Minibinder mutations against the ATPase XpsE

The target was XpsE, the ATPase that powers type II secretion in Xanthomonas campestris, in a sequence that may cover just one domain.

Target sequence: MEQRSAETRIVEALLERRRLKDTDLVRARQLQAESGMGLLALLGRLGLVSERDHAETCAEVLGLPLVDARQLGDTPPEMLPEVQGLSLRFLKQFHLCPVGERDGRLDLWIADPYDDYAIDAVRLATGLPLLLHVGLRSEIDDLIERWYG

The site was mostly helical. It took in Arg45, a stretch from Glu82 to Phe94 that included the loop residue Ser87, and a stretch from Asp115, also in a loop, to Thr126. The binder, 66 residues long, met it with two helices.

Starting binder: PREGETREERARRQKEFVIESFPELDKVLEVLQRIADKIGSEEARQAYRDLADLGYRAIIDVARAL

Folding the sequences together gives this model.
């Protein structure tokens, strides 16, 4: 069984698709050693990977659907009490947004679907299985602000 | 552990205790965010976000150990 992390697989896919240059990755790893920040987060912060390339590559590597923000209304749907307990601060910190419930699962839009800690936090806090859709960080952040801000 | 408590009951109680730690962390983070905003530098705001990240991940580490 291969034990590579999801983050590692996504970085490799970005390289293979020429969405990330080898020289830029070397630079980012040097800066990572100084900051302790996650590599994908740093690549995005430095502008070395666009947020669209990030989202599309995450979705492909993890086999997850991409969001279609055009299908959302101006107000959040009614949510179960367990979901209402997720704080605005938490949603903003991890760039994830509950958008509905389908077949007993929480429909969750997320910018960083490889972030197991964030996903586990939602499972722990809500007690619900999750349906994940990958979206652009900026669009997810805008949704959070519009619906809960 | 409580007298007469099964392993499953203890695990559920401990999980609930950990879940209740998120609102307590939110209270602390609210104060820290106000301090970072008062300082007003990007360095202070980034330090706040790093602390928030660390705090939530620490709670999850504890939950995973249960």
């Amino acid at each position: 069984m291969e034990q590579r992390s999801a983050e590692t697989r996504i970085v490799e896919a970005l390289l293979e698709r020429r969405r990330l240059k080898d020289t830029d990755l070397v630079r980012a790893r040097q800066l990572q050693a100084e900051s302790g920040m996650g590599l994908l987060a740093l690549l995005g912060r430095l502008g070395l990977v666009s947020e669209r390339d990030h989202a599309e590559t995450c979705a492909e590597v993890l086999g997850l659907p991409l969001v279609d923000a055009r299908q959302l209304g101006d107000t959040p749907p009614e949510m179960l009490p367990e979901v209402q307990g997720l704080s605005l601060r938490f949603l903003k910190q991890f760039h994830l947004c509950p958008v509905g419930e389908r077949d007993g699962r929480l429909d969750l839009w997320i910018a960083d679907p490889y972030d197991d800690y964030a996903i586990d936090a939602v499972r722990l806090a809500t007690g619900l299985p999750l349906l994940l859709h990958v979206g652009l960080r900026s669009e997810i952040d805008d949704l959070i602000e519009r619906w809960y801000g | 552990p409580r007298e007469g408590e099964t392993r499953e009951e203890r695990a559920r109680r401990q999980k609930e205790f950990v879940i209740e730690s998120f609102p307590e962390l939110d209270k602390v983070l609210e104060v820290l965010q106000r301090i970072a905003d008062k300082i007003g530098s990007e360095e202070a705001r980034q330090a706040y976000r790093d602390l928030a990240d660390l705090g939530y991940r620490a709670i999850i580490d504890v939950a995973r150990a249960l």

All structures here were computed, and the verdicts on binding came from those models, with nothing measured. Each mutant was built on, and compared with, the best design so far, called the template. Mutations always refer to the binder.

1. D26Y replaced an aspartate in the first helix that hydrogen-bonded to the target's Ser87. The mutant was rated probably a far worse binder, and the template stayed. It could not be placed reliably on the target. A bulky ring probably could not reproduce the bond made by a short carboxylate.

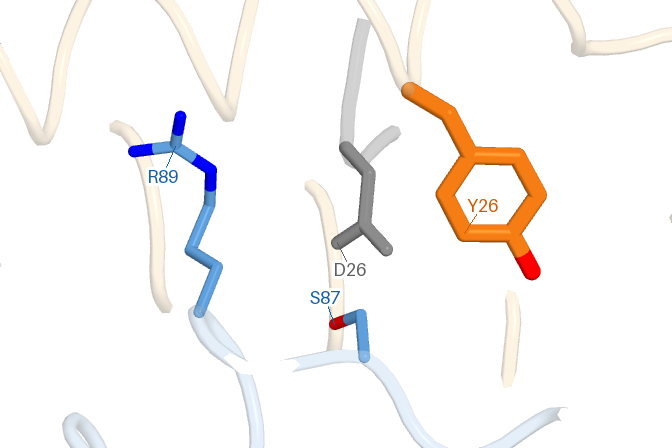
D26Y laid onto the template's pose near Ser87 and Arg89, with the old side chain gray, the new one orange and target residues blue. Only one of the repeated predictions is pictured each time, with dashes for its possible hydrogen bonds; some don't hold up in repeat predictions, and the text doesn't count them.

2. I60A shortened an isoleucine in the second helix that rested against the target's Tyr117, Asp120 and Ala121. Predicted affinity fell far below the template's. No trustworthy pose emerged; a lone methyl group presumably left a hollow where the branched side chain had fitted.

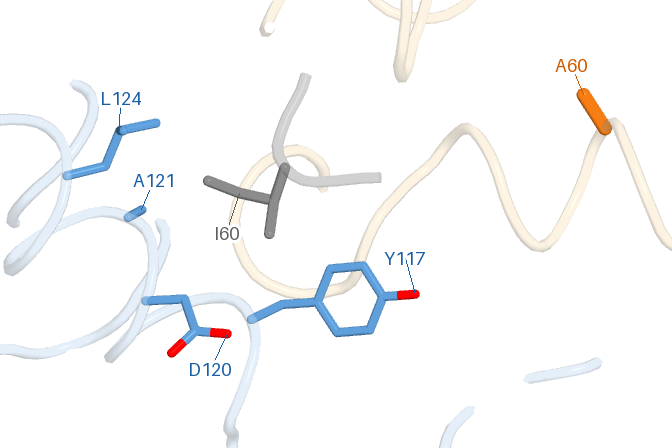
I60A laid onto the template's pose, with the target's Tyr117, Asp120, Ala121 and Leu124.

3. Y48E exchanged a second-helix tyrosine that hydrogen-bonded to the target's Arg89. According to the prediction, the mutant bound much worse than the template. Its placement was uncertain. Glutamate might seem a natural partner for arginine, but tyrosine's reach and flat ring may have mattered more than charge.

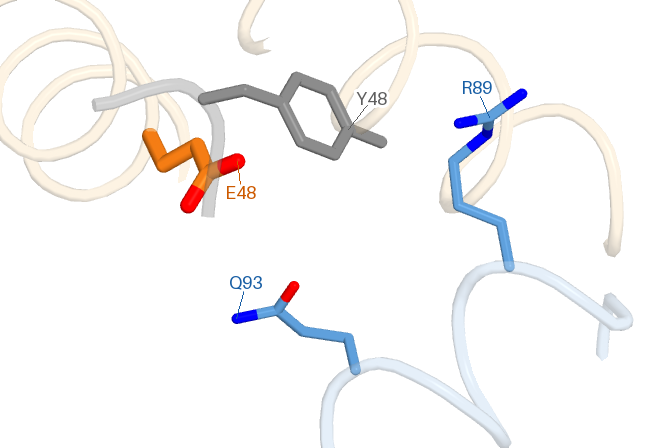
Y48E laid onto the template's pose, with the target's Arg89 and Gln93.

4. Y56L altered the second-helix tyrosine nestled against the target's Phe90, Gln93 and Phe94. The mutation made computed binding far weaker. The model settled on no dependable arrangement. Leucine is also hydrophobic, so this patch seemed to need something more, perhaps a broad aromatic face.

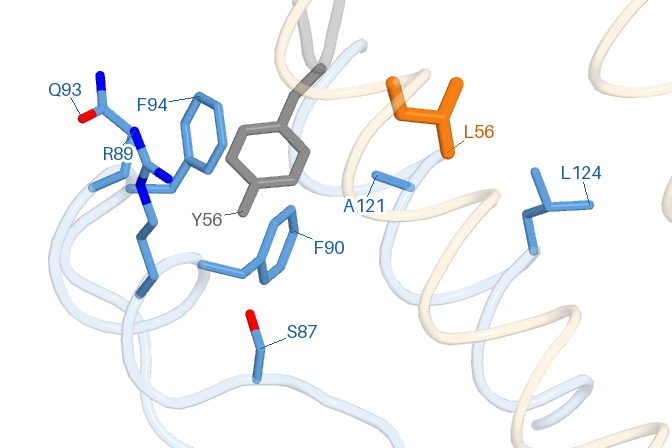
Y56L among target residues including Phe90, Gln93 and Phe94.

5. E3P changed a glutamate in the binder's N-terminal loop that had no lasting contact with the target. The predicted grip was much tighter than before, and this mutant became the template. Pro3 made no lasting contact either, although the binder's Asp26 now leaned on the target's Arg89. Proline may have stiffened the loop, but the contacts hardly explained so large a gain.

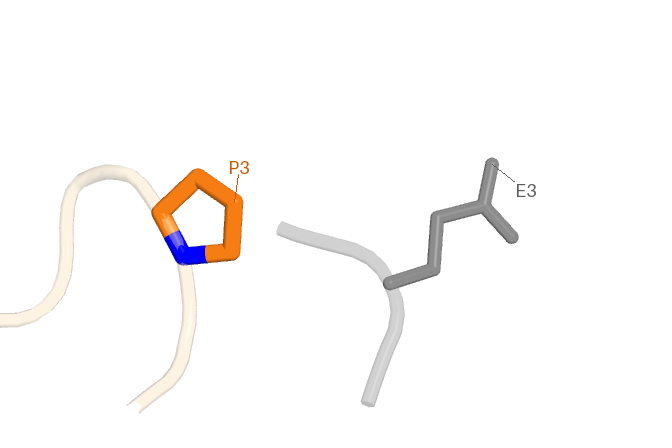
E3P, with the old binder laid onto the new pose and no target residue near enough to draw.

6. D53R and D61N came together in the second helix. Asp53 had only grazed the target's Gln93 and Phe94, while Asp61 lay against Tyr117 and hydrogen-bonded to it. The mutant was judged probably a much worse binder, and the template was kept. No reliable pose was found. Reversing one charge or neutralizing the other could have been responsible, and the pair did not show which.

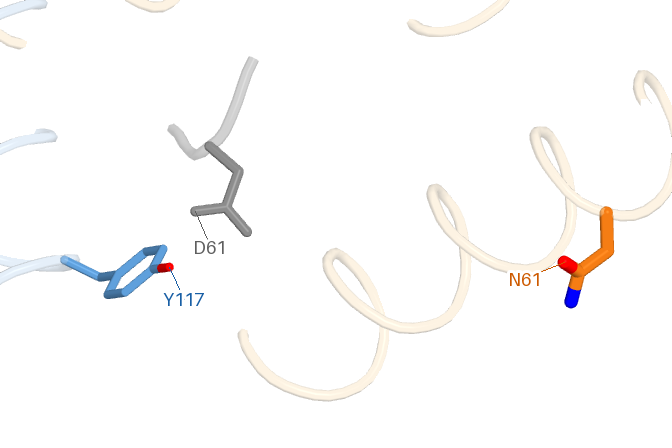
D61N laid onto the template's pose beside the target's Tyr117.

7. D53E and R57K both preserved charge in the second helix. Asp53 skimmed the target's Gln93 and Phe94; Arg57 formed a salt bridge with Asp115 and lay against Tyr117. Modelled affinity dropped sharply relative to the template. The binder shifted, neither new residue held a contact, and its Val18 and Ile19 left the target's Ala125. Side-chain shape apparently mattered as well as charge.

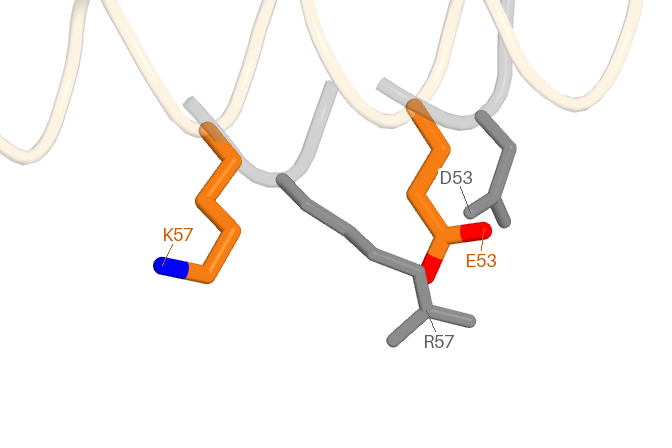
R57K and D53E, with the old binder laid onto the new pose and no target residue near enough to draw.

8. R57K was then made alone, replacing the arginine that paired with the target's Asp115 and rested on Tyr117. The prediction had it binding far worse than the template. Lys57 still touched Tyr117, but the salt bridge was gone. Arginine's longer reach and flat guanidinium group probably let it serve both partners, and its loss could have sufficed to explain the previous mutant.

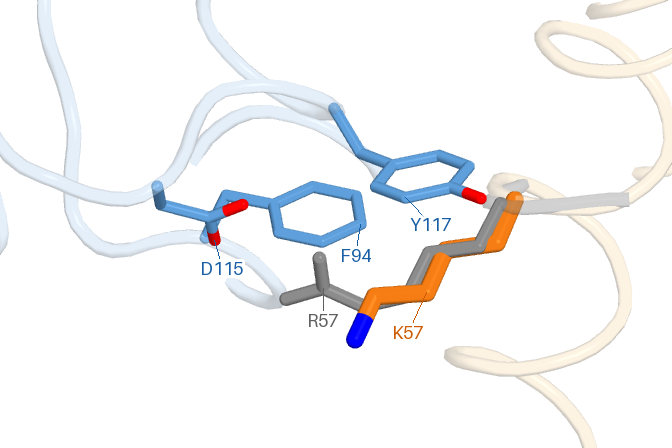
R57K with the target's Phe94, Asp115 and Tyr117.

9. P23A and K38A changed first-helix residues, neither in steady contact with the target. Together they made predicted binding stronger, and the mutant, still carrying E3P, became the template. The alanines also stayed clear of the target, but the binder's Arg64 gained a hydrogen bond to the target's Tyr117. Alanine favors helices and proline disrupts them, so a steadier helix was plausible, though neither mutation could be credited separately.

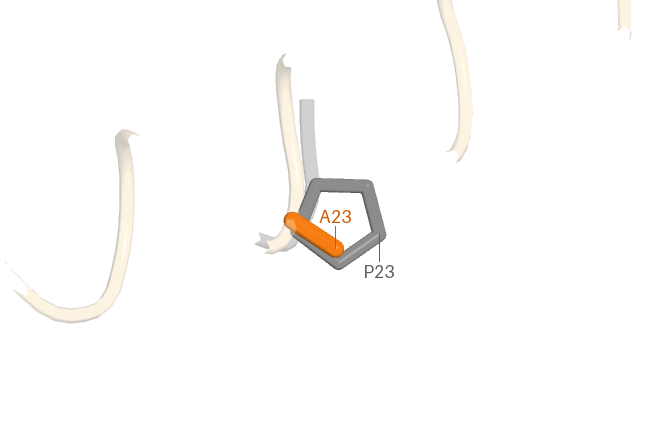
P23A, with no target residue near enough to draw.

10. Q46R and A52R placed arginines in the second helix, where Gln46 had touched the target's Arg45 and Ala52 its Gln93. The modelled grip was looser than the template's. Arg52 lay against the target's Arg89 and Gln93, and both it and the binder's Asp53 hydrogen-bonded to Gln93. However, Arg46 sat close to the like-charged Arg45, and the binder lost the backbone hydrogen bond from Arg49 to Gln93 and the hydrogen bond from Arg64 to Tyr117. Repulsion and lost bonds may have outweighed the additions.

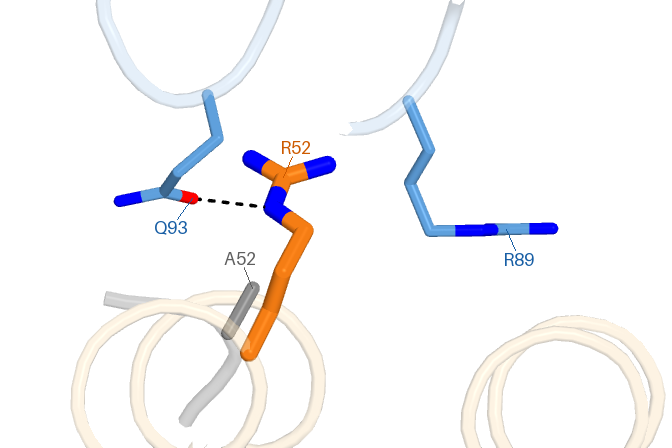
A52R with the target's Arg89 and Gln93.

11. D26L returned to the first-helix aspartate bonded to the target's Ser87. It was scored as probably a far worse binder than the template. No convincing pose was obtained. Leucine is much closer to aspartate in size than tyrosine is, so the two results together pointed to loss of the carboxylate more than to bulk alone.

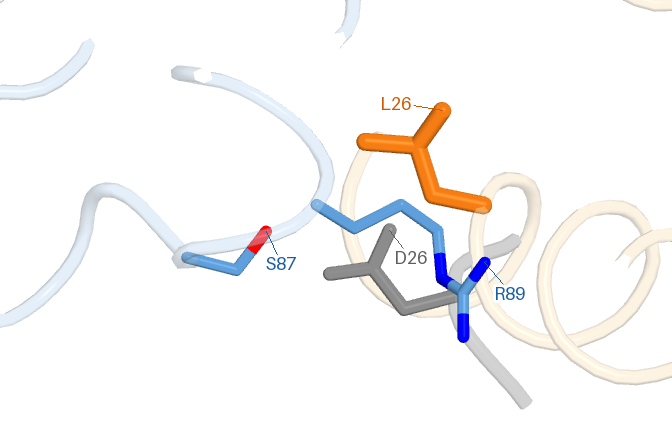
D26L laid onto the template's pose near the target's Ser87 and Arg89.

12. R34K altered a first-helix arginine with no persistent target contact. Predicted affinity roughly matched that of the template, which was retained. Lys34 likewise stayed out of the interface. The swap that had been costly at position 57 was tolerated here, presumably because no partner depended on it.

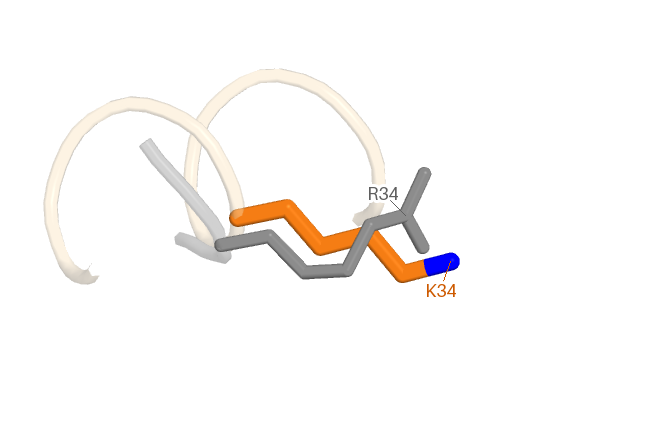
R34K, with no target residue near enough to draw.

13. D50A removed a second-helix aspartate that formed a salt bridge with the target's Arg45. By the prediction, the mutant bound about as well as the template, and it was not adopted. Ala50 had no steady partner, while the binder's Lys15 picked up the target's Thr126. The bridge may have been worth little, as is common for ion pairs exposed to water, or the new contact may have offset it.

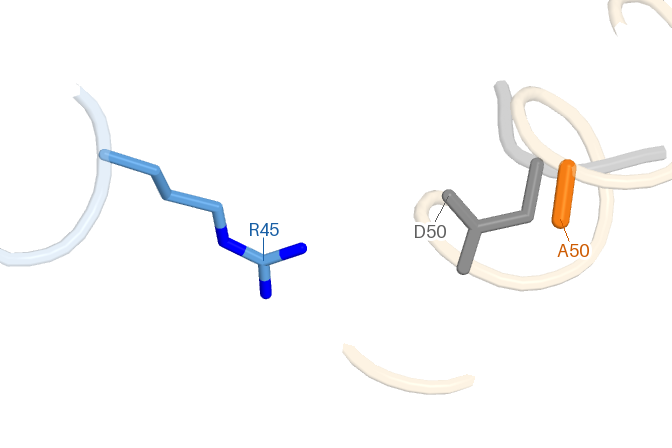
D50A with the target's Arg45.

14. V18A and R49D changed one residue in each helix. Val18 had rested on the target's Leu124 and Ala125, and Arg49 made a backbone hydrogen bond to Gln93. The pair made computed binding weaker than the template's. Ala18 only brushed Leu124, whereas Asp49 kept the backbone bond and added another hydrogen bond to Gln93. The binder's Lys15 reached Thr126, and its Gln46 left Arg45. Thinner hydrophobic packing was a reasonable suspect, but the charge reversal could not be excluded.

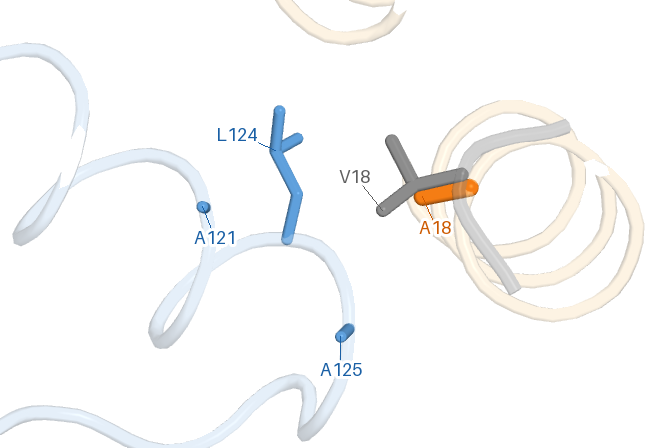
V18A with the target's Ala121, Leu124 and Ala125.

15. A63F and R64H lay near the end of the second helix. Ala63 had scarcely reached the target's Leu124, while Arg64 lay along Tyr117, hydrogen-bonded to it and formed a salt bridge with Asp120. The predicted grip was far looser than the template's. Phe63 pressed on Leu124, but the binder's Gln14 and Lys15 lost that residue, with Lys15 gaining Thr126. His64 kept only a hydrogen bond to Asp120. The phenyl ring may have crowded the first helix, and the shorter, mostly neutral histidine probably replaced arginine poorly; their effects were not separated.

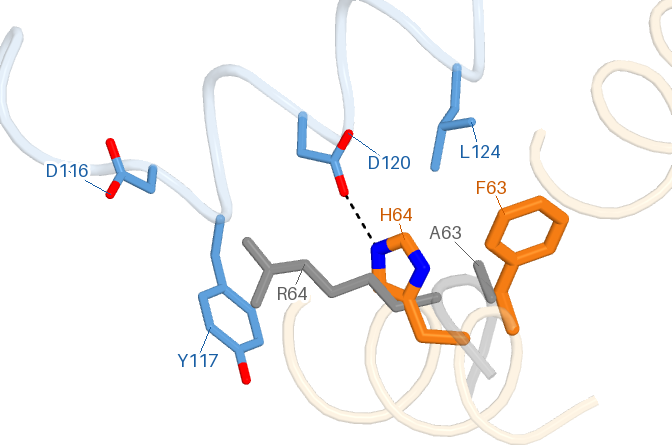
R64H and A63F with the target's Asp116, Tyr117, Asp120 and Leu124.

16. Q33H replaced a first-helix glutamine that hydrogen-bonded to the target's Arg89. The mutant was rated probably neutral for binding, and the template stayed. His33 made the same bond, suggesting that a ring nitrogen could stand in for the amide as an acceptor.

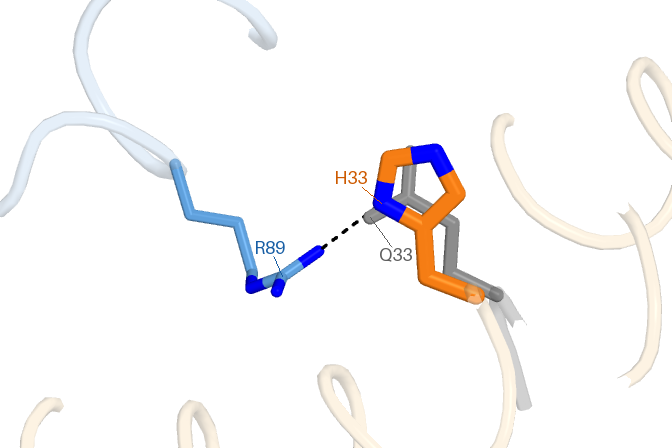
Q33H with the target's Arg89.

The best design overall was mutant 9, carrying E3P, P23A and K38A. It had a confidently modelled interface and was predicted to bind far better than the starting binder, although none of the mutated residues steadily touched the target.

Final binder: PRPGETREERARRQKEFVIESFAELDKVLEVLQRIADAIGSEEARQAYRDLADLGYRAIIDVARAL

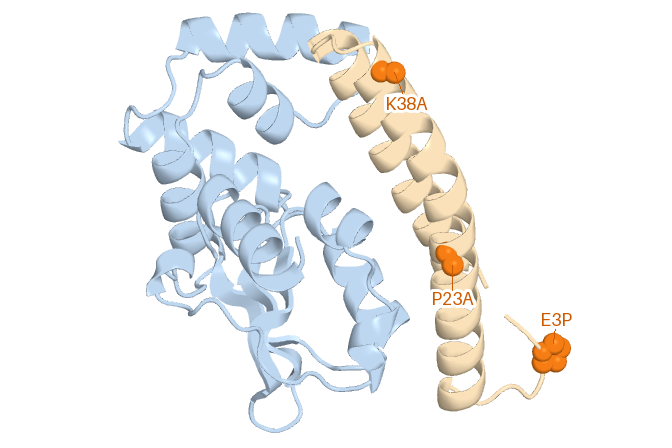
The final complex, with the target pale blue, the binder pale orange and the side chains that differ from the start as orange spheres.

For this target, the predictions favored an aromatic Tyr56 against Phe90, Gln93 and Phe94, and a full-sized hydrophobic Ile60 against Tyr117 and Ala121. They favored a carboxylate at binder position 26 for Ser87, tyrosine at 48 for Arg89, and arginine at 57 for Asp115 and Tyr117. Evidence from paired mutations, and therefore less certain, supported keeping Val18 on Leu124 and Ala125, Asp61 on Tyr117, and Arg64 on Tyr117 and Asp120. Position 33 accepted either glutamine or histidine, and the bridge from Asp50 to Arg45 appeared dispensable.

The predictions argued against shrinking the central hydrophobic side chains or treating lysine as equivalent to an arginine in the interface, and more tentatively against positive charge near the target's Arg45 or bulk at binder position 63. They favored leaving the main contacts intact and seeking gains outside the interface, possibly by steadying the binder's own fold.